# Nanobody designs against an Enterococcus NAD(P)H-hydrate dehydratase

The target was an ADP-dependent NAD(P)H-hydrate dehydratase from Enterococcus, possibly a single domain of it. The site combined an exposed strand with neighboring helices and loops. Every structure here was modeled, so each effect on binding is a prediction rather than a measurement.

Target sequence: MLIDKQLVKRVITPRPKISHKGTFGRVVLIGGNEQYGGAIIMSALAAVHSGAGLTTVVTDEKNRSALHSHLPEAMIVDWTDTDQFLSVIKQANVLLIGPGLGTSSKSLERFKQVLENQLKEQWLVIDGSALSLLAAN

Starting nanobody: QVQLQESGGGLVQPGGSLRLSCAASGSTISDYDVGWYRQPPGKQREWVATIIIGGLIFYADSVKGRFAISRDNAKNTVYLQMNDLKPEDTAVYYCNAGKYYRGSWGQGTQVTVSS

Predicted starting complex, target first:
């Protein structure tokens, strides 16, 4: 898996240009494994407060109740549901992956799928555990 | 600004069906990502189903195979067909419509699944 210079710039300084009427449109956040849910909740709150139109959180089922408590309007997709996962990432304007994702084989698989299925129009933000996965691979 | 009115709730026995309606005024519903949400008694509001601009549909795991979201552009209305209803489906159901900003909510419609 290769990292180009443009991807690294987006990861390290995730300050996307904000268009008129457009904050970020559809934002998909991927993170929060069975063990680490707090980081993805905080990242999703930031996305909604930054003006995202539809926020989708792809996460472990254990994080669902806490997310509903903080973000009633977010879609929540179980990260084991591959079909919905692939569908939501293809509809995103902004993809954020990493917070609480972990470094397991499933974490790596989902990260690889994001990189393989990313569309050129999408902004990709890599943070948290995904940065660790990127450095190791 | 889009205004939303939910209807179609009621009392139903387990295993029964209901169809909820989310009627829009002030704007065209097909220009929005429209979602159904529910708030069970004493619990947080939770996501149920969404139909996005362009028509792709997503469901929460708890309702897959039992609920169907659809849109009728001629009636400016989004529906939630709820089949095989269970007591845990008891909630106030809300629709939400948004596109680039956080959306507008309807007032809610009560669904009670009880013997």
């Amino acid at each position: 898996m290769l990292i180009d210079k443009q991807l690294v710039k987006r990861v390290i300084t995730p300050r996307p240009k904000i268009s008129h009427k457009g904050t970020f449109g559809r934002v998909v956040l991927i993170g929060g494994n069975e063990q680490y849910g707090g980081a993805i909740i905080m990242s999703a709150l930031a996305a909604v407060h930054s003006g995202a139109g539809l926020t989708t959180v792809v996460t472990d089922e254990k994080n669902r109740s806490a997310l509903h408590s903080h973000l009633p309007e977010a879609m929540i997709v179980d990260w084991t549901d591959t079909d919905q996962f692939l569908s939501v990432i293809k509809q995103a304007n902004v993809l954020l992956i990493g917070p609480g994702l972990g470094t397991s084989s499933k974490s790596l698989e989902r990260f690889k799928q994001v990189l393989e299925n990313q569309l050129k129009e999408q902004w990709l933000v890599i943070d948290g555990s995904a940065l660790s996965l990127l450095a190791a691979n | 600004q889009v205004q939303l009115q939910e209807s179609g709730g009621g009392l139903v026995q387990p295993g029964g069906s209901l169809r909820l309606s989310c009627a829009a005024s002030g704007s065209t519903i097909s220009d929005y990502d429209v979602g159904w949400y529910r708030q069970p008694p004493g619990k947080q509001r939770e996501w149920v189903a969404t139909i996005i601009i362009g028509g792709l549909i997503f469901y929460a795991d708890s309702v897959k195979g039992r609920f169907a979201i659809s849109r009728d552009n001629a009636k400016n209305t989004v529906y939630l067909q709820m089949n095989d209803l269970k007591p845990e489906d008891t909630a106030v159901y809300y629709c939400n419509a948004g596109k680039y900003y956080r959306g507008s909510w309807g007032q809610g419609t009560q669904v009670t699944v009880s013997s």

Numbering runs sequentially along each chain, without an antibody scheme. The starting nanobody, which served as the first lead, used its framework to cover target Pro72, Glu73, Met75 and Ile76. CDR2 lay against the target helix spanning Gln84 to Gln91, CDR1 met target Arg26, and CDR3 reached the adjacent loops.

## 1. Lys99 to Arg and Tyr101 to Phe

These CDR3 swaps were predicted to weaken binding. Both original residues had only grazed the target, Lys99 near its Gly53 and Leu54, and Tyr101 near loops including its Gly51. The swaps kept the charge and the ring, yet the design had no reliable pose, which such faint contacts did not explain.

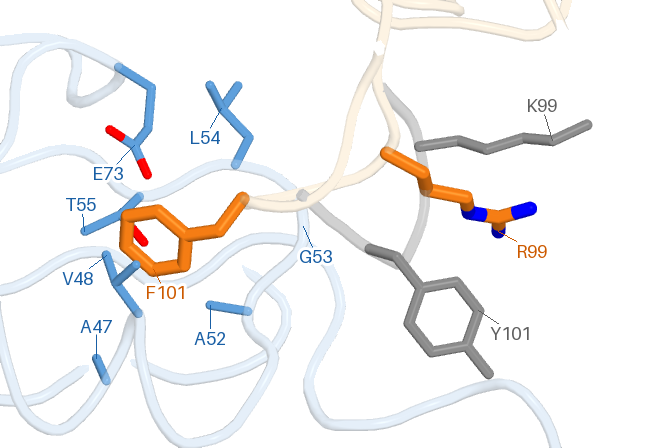
Lys99 to Arg and Tyr101 to Phe, overlaid on the earlier pose near target Gly53, Leu54 and Glu73, with old side chains gray, new ones orange and target residues blue. The close-ups each come from a single predicted structure, whose polar contacts are dashed; some don't hold up in repeat predictions, and the text doesn't count them.

## 2. Phe58 to Glu and Tyr100 to Phe

Affinity was expected to fall sharply. In CDR2, Phe58 had rested on target Met75, Gln84, Ser87 and Val88, while in CDR3, Tyr100 had touched target Gly25 and made a backbone hydrogen bond to target Thr23. No dependable pose emerged. A carboxylate probably suited the partly hydrophobic patch poorly, although neither swap was tested alone.

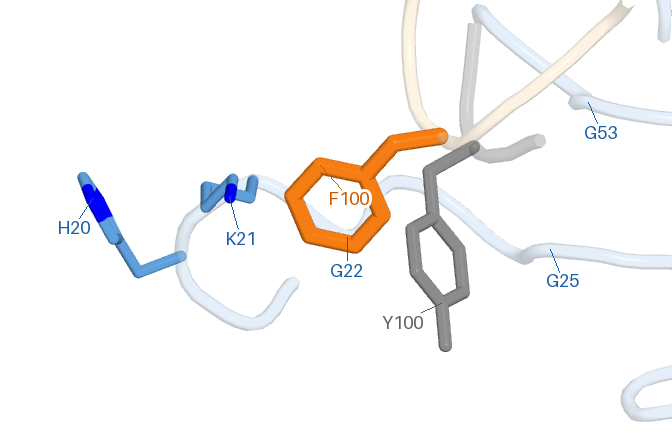
Tyr100 to Phe, overlaid on the earlier pose near target Lys21, Gly22 and Gly25.

## 3. Phe58 to Tyr and Tyr100 to Gly

This pair was predicted to strengthen binding, and the design became the current lead. Tyr58 kept the ring's packing and added hydrogen bonds to the side chain and backbone of target Ser87. Gly100 gave up the contacts with target Thr23 and Gly25 and merely skimmed the loops. The new hydroxyl offered a plausible explanation, but removing bulk from CDR3 may also have helped.

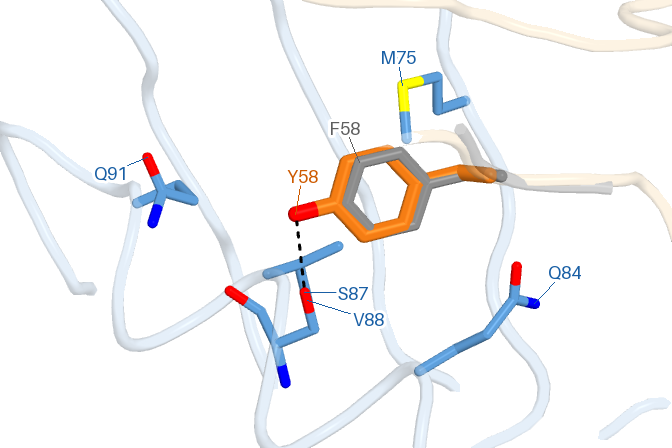
Phe58 to Tyr among target Met75, Gln84, Ser87 and Val88.

## 4. Gly98 to Lys

The swap was computed to be favorable. Gly98 in CDR3 had made no consistent contact, whereas Lys98 lay against target Glu73 and formed a salt bridge with it. A long, positive side chain apparently made use of an acidic group that glycine could not reach. This design took over as the current lead.

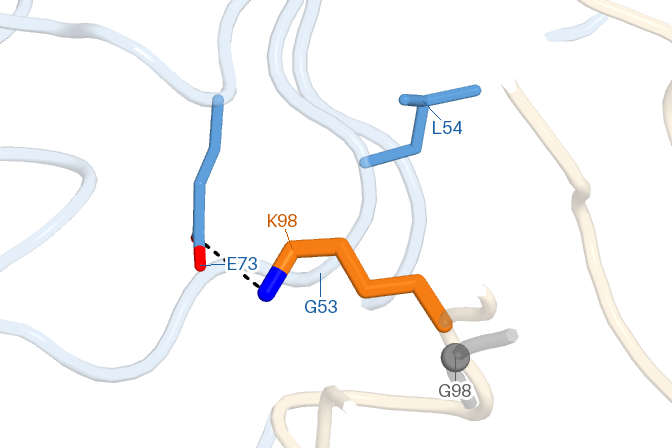
Gly98 to Lys beside target Gly53, Leu54 and Glu73.

## 5. Tyr58 to Leu and Tyr101 to Arg

Together these swaps were expected to reduce affinity greatly. Leu58 still touched target Met75, Gln84 and Val88 but lost all contact with target Ser87. Arg101 traded packing on target Gly51 for a potentially repulsive position near target Arg15.

Elsewhere, binder Tyr37, Trp47 and Lys64 lost packing on target Pro72, Ile76 and Gln84, respectively. New contacts from binder Leu56 to target Ser87 and binder Lys98 to the target Gly53 backbone evidently did not compensate.

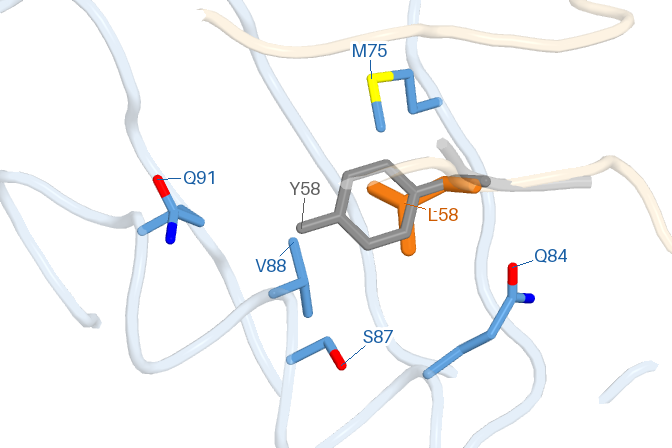
Tyr58 to Leu among target Met75, Gln84, Ser87 and Val88.

## 6. Tyr58 to Leu and Tyr59 to Arg

Binding was predicted to weaken markedly. Arg59 preserved the backbone hydrogen bond to target Gln84, but Leu58 again lost target Ser87. Binder Leu56 and Lys98 gained the same contacts as in design 5, while binder Tyr37 and Gln44 came away from target Pro72 and Ser69. The shared pattern suggested that leucine, with neither ring nor hydroxyl, seated the nanobody less well.

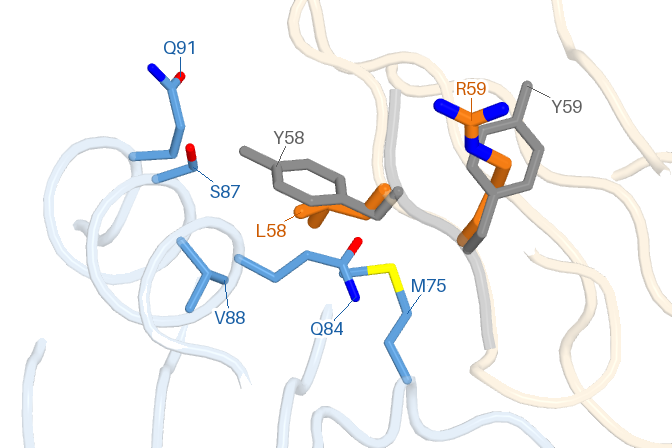
Tyr58 to Leu and Tyr59 to Arg near target Met75, Gln84 and Ser87.

## 7. Ile53 to Thr and Tyr101 to Arg

The pair was expected to enhance affinity, making this design the current lead. Ile53 in CDR2 had hardly reached target Arg26, but Thr53 hydrogen-bonded to it, a natural role for a small hydroxyl beside a guanidinium group. Arg101 retained the packing on target Gly51, this time without approaching target Arg15. Binder Lys64 stopped packing on target Gln84. The new hydrogen bond was a likely contributor, though the two swaps were not separated.

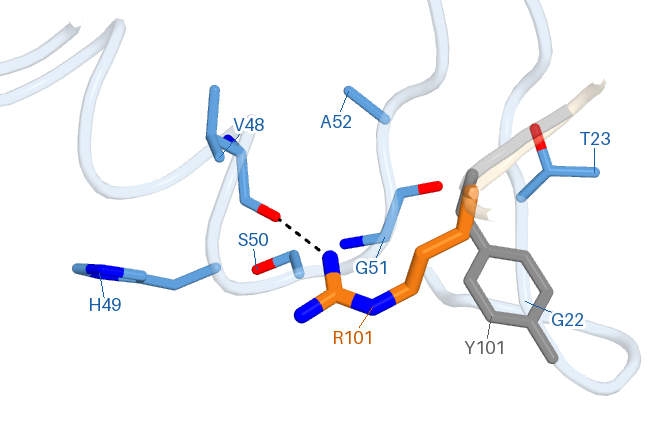
Tyr101 to Arg near target His49, Ser50 and Gly51.

## 8. Thr50 to Leu

This swap was computed to be strongly unfavorable. Thr50 in CDR2 had touched target Met75, and leucine reached target Leu54 as well. However, binder Tyr37, Trp47 and Lys98 lost packing on target Pro72, Ile76 and Gly53, respectively. The larger side chain may have propped the surfaces apart despite matching its hydrophobic neighbors.

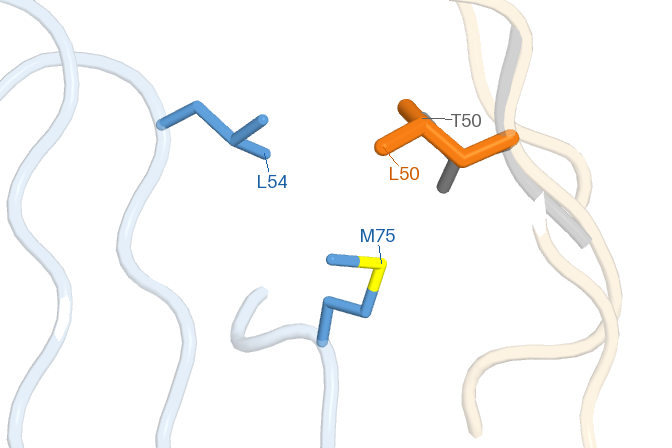
Thr50 to Leu beside target Leu54 and Met75.

## 9. Tyr58 to Arg and Tyr59 to Gln

A large loss of affinity was predicted. Tyr58 had covered the target's Met75 and Val88 patch and bonded to its Ser87, while the Tyr59 backbone had held target Gln84. The design could not be placed with confidence. Glutamine could in principle keep a backbone bond, so suspicion fell more on the charge at position 58.

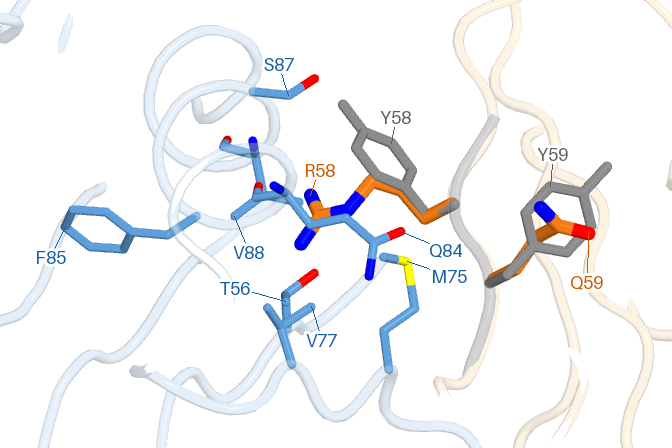
Tyr58 to Arg and Tyr59 to Gln, overlaid on the earlier pose near target Met75, Gln84 and Val88.

## 10. Tyr58 to Phe and Tyr59 to Phe

Removing both hydroxyls was predicted to weaken binding substantially. The pose became uncertain, and Phe58 had no means of hydrogen-bonding to target Ser87. That was probably only part of the story, since the starting nanobody had bound in the model with Phe58. The Tyr59 bond to target Gln84 used the backbone and did not explain the rest.

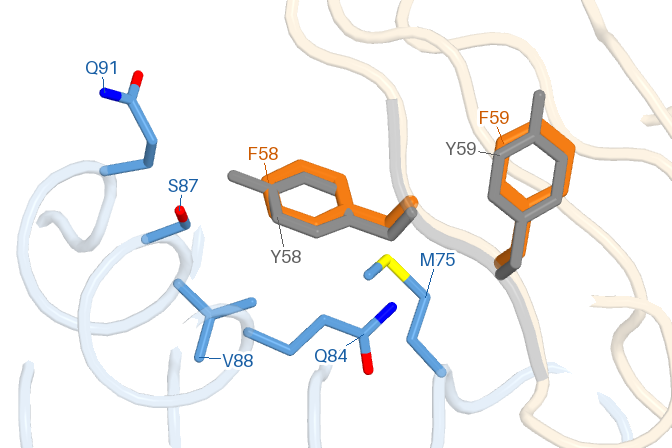
Tyr58 to Phe and Tyr59 to Phe near target Met75, Gln84 and Ser87.

## 11. Ile57 to Pro and Lys98 to Thr

These swaps were expected to reduce affinity. Pro57, like isoleucine, only brushed target Gln84. In the current lead, Lys98 packed on target Gly53 and no longer showed a steady salt bridge, and Thr98 kept that packing. Binder Gln44 lost target Ser69. Proline may have strained CDR2, or the positive charge near target Glu73 may still have mattered, but the contacts did not settle it.

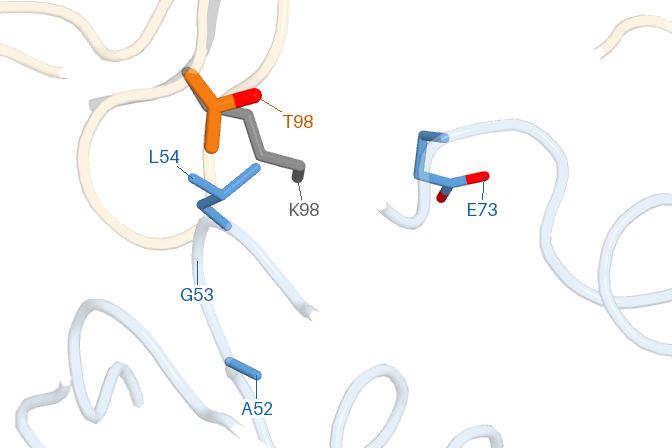
Lys98 to Thr near target Gly53, Leu54 and Glu73.

## 12. Tyr58 to Arg

On its own, this swap was computed to be highly unfavorable. No trustworthy pose remained, so the swap could account for design 9 without any change at binder position 59. Flexible, charged arginine was presumably a poor substitute for a ring that covered target Met75 and Val88 while presenting a hydroxyl to target Ser87.

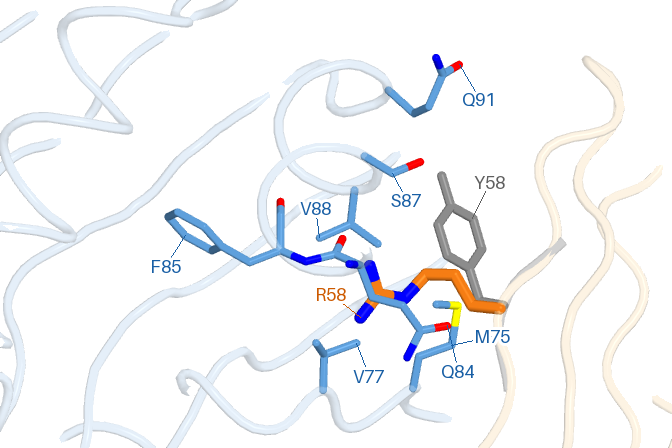
Tyr58 to Arg, overlaid on the earlier pose near target Met75, Ser87 and Val88.

## 13. Tyr58 to His and Arg101 to His

Predicted binding weakened steeply, and the placement was unreliable. Histidine kept a ring at position 58, but a smaller, more polar one that perhaps could not span target Met75 and Ser87. Replacing Arg101 also put its packing on target Gly51 at risk.

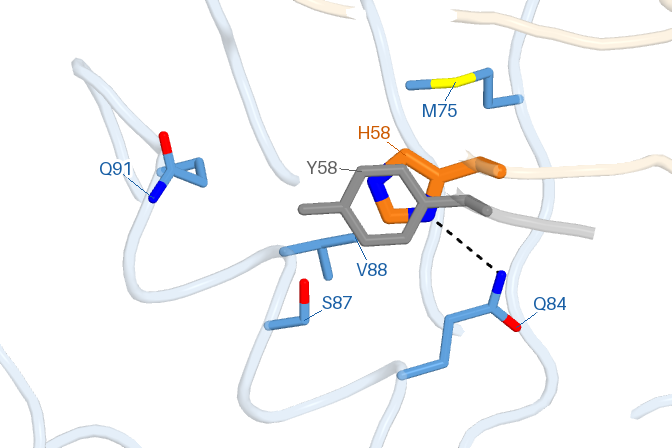
Tyr58 to His near target Met75, Gln84, Ser87 and Val88.

## 14. Asp33 to Ser and Tyr58 to Phe

This design was expected to have much lower affinity. Asp33 in CDR1 had formed a salt bridge with target Arg26 and touched target Leu54. The swaps removed both that charge and the hydroxyl that bonded to target Ser87, and no convincing pose was found. Either loss could have contributed.

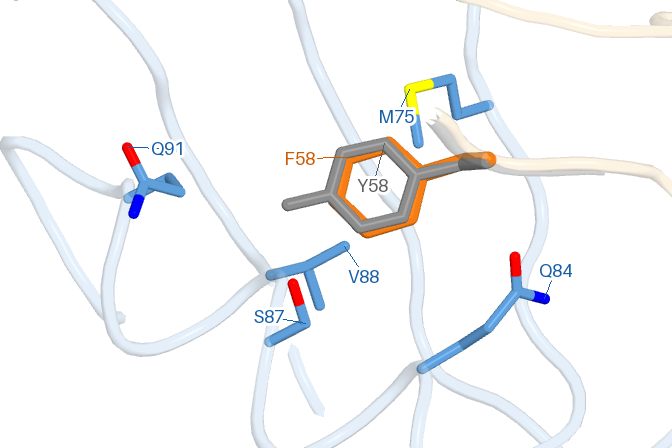
Tyr58 to Phe, overlaid on the earlier pose near target Met75, Ser87 and Val88.

## 15. Tyr59 to Gly and Arg101 to His

The combination was computed to be unfavorable. Gly59 kept the backbone hydrogen bond to target Gln84, while His101 lost the packing on target Gly51 and found no stable alternative. That loss, or extra flexibility in CDR2, may have been responsible.

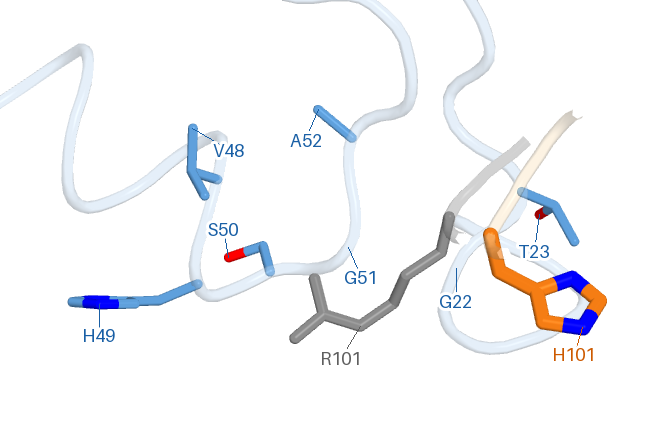
Arg101 to His near target His49, Ser50 and Gly51.

## What the target wanted from a binder

Design 7 was the best overall, with a confidently modeled interface and much stronger predicted binding than the start. It carried Ile53 to Thr, Phe58 to Tyr, Gly98 to Lys, Tyr100 to Gly and Tyr101 to Arg.

Final nanobody: QVQLQESGGGLVQPGGSLRLSCAASGSTISDYDVGWYRQPPGKQREWVATIITGGLIYYADSVKGRFAISRDNAKNTVYLQMNDLKPEDTAVYYCNAKKGRRGSWGQGTQVTVSS

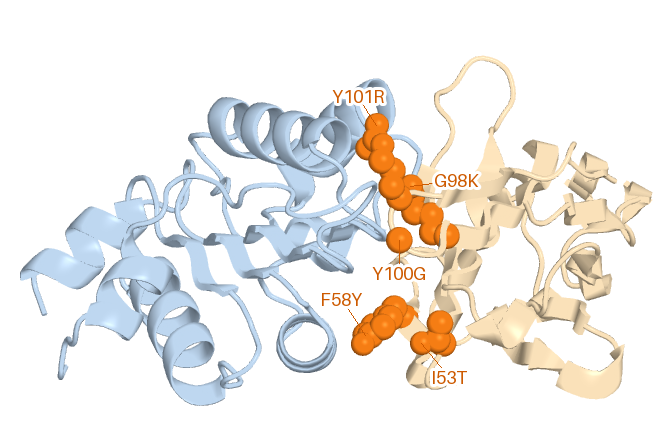
The final complex, with the target pale blue, the nanobody pale orange and side chains that differ from the start as orange spheres.

The predictions favored tyrosine at binder position 58, with its ring over target Met75 and Val88 and its hydroxyl at target Ser87. Every design that replaced it fared far worse, though only arginine was tested alone. They also favored a compact residue at binder position 50 and polar partners for target Arg26, supplied by binder Asp33 and Thr53. In CDR3, lysine at 98 was preferred to glycine, while Gly100 and Arg101 were supported only in combination with other swaps.

Binder Tyr37, Trp47 and Trp105, never varied, provided aromatic cover for target Pro72, Glu73, Met75 and Ile76. The models argued against charge at binder position 58, added bulk at 50, and gaining a local contact at the expense of that framework packing.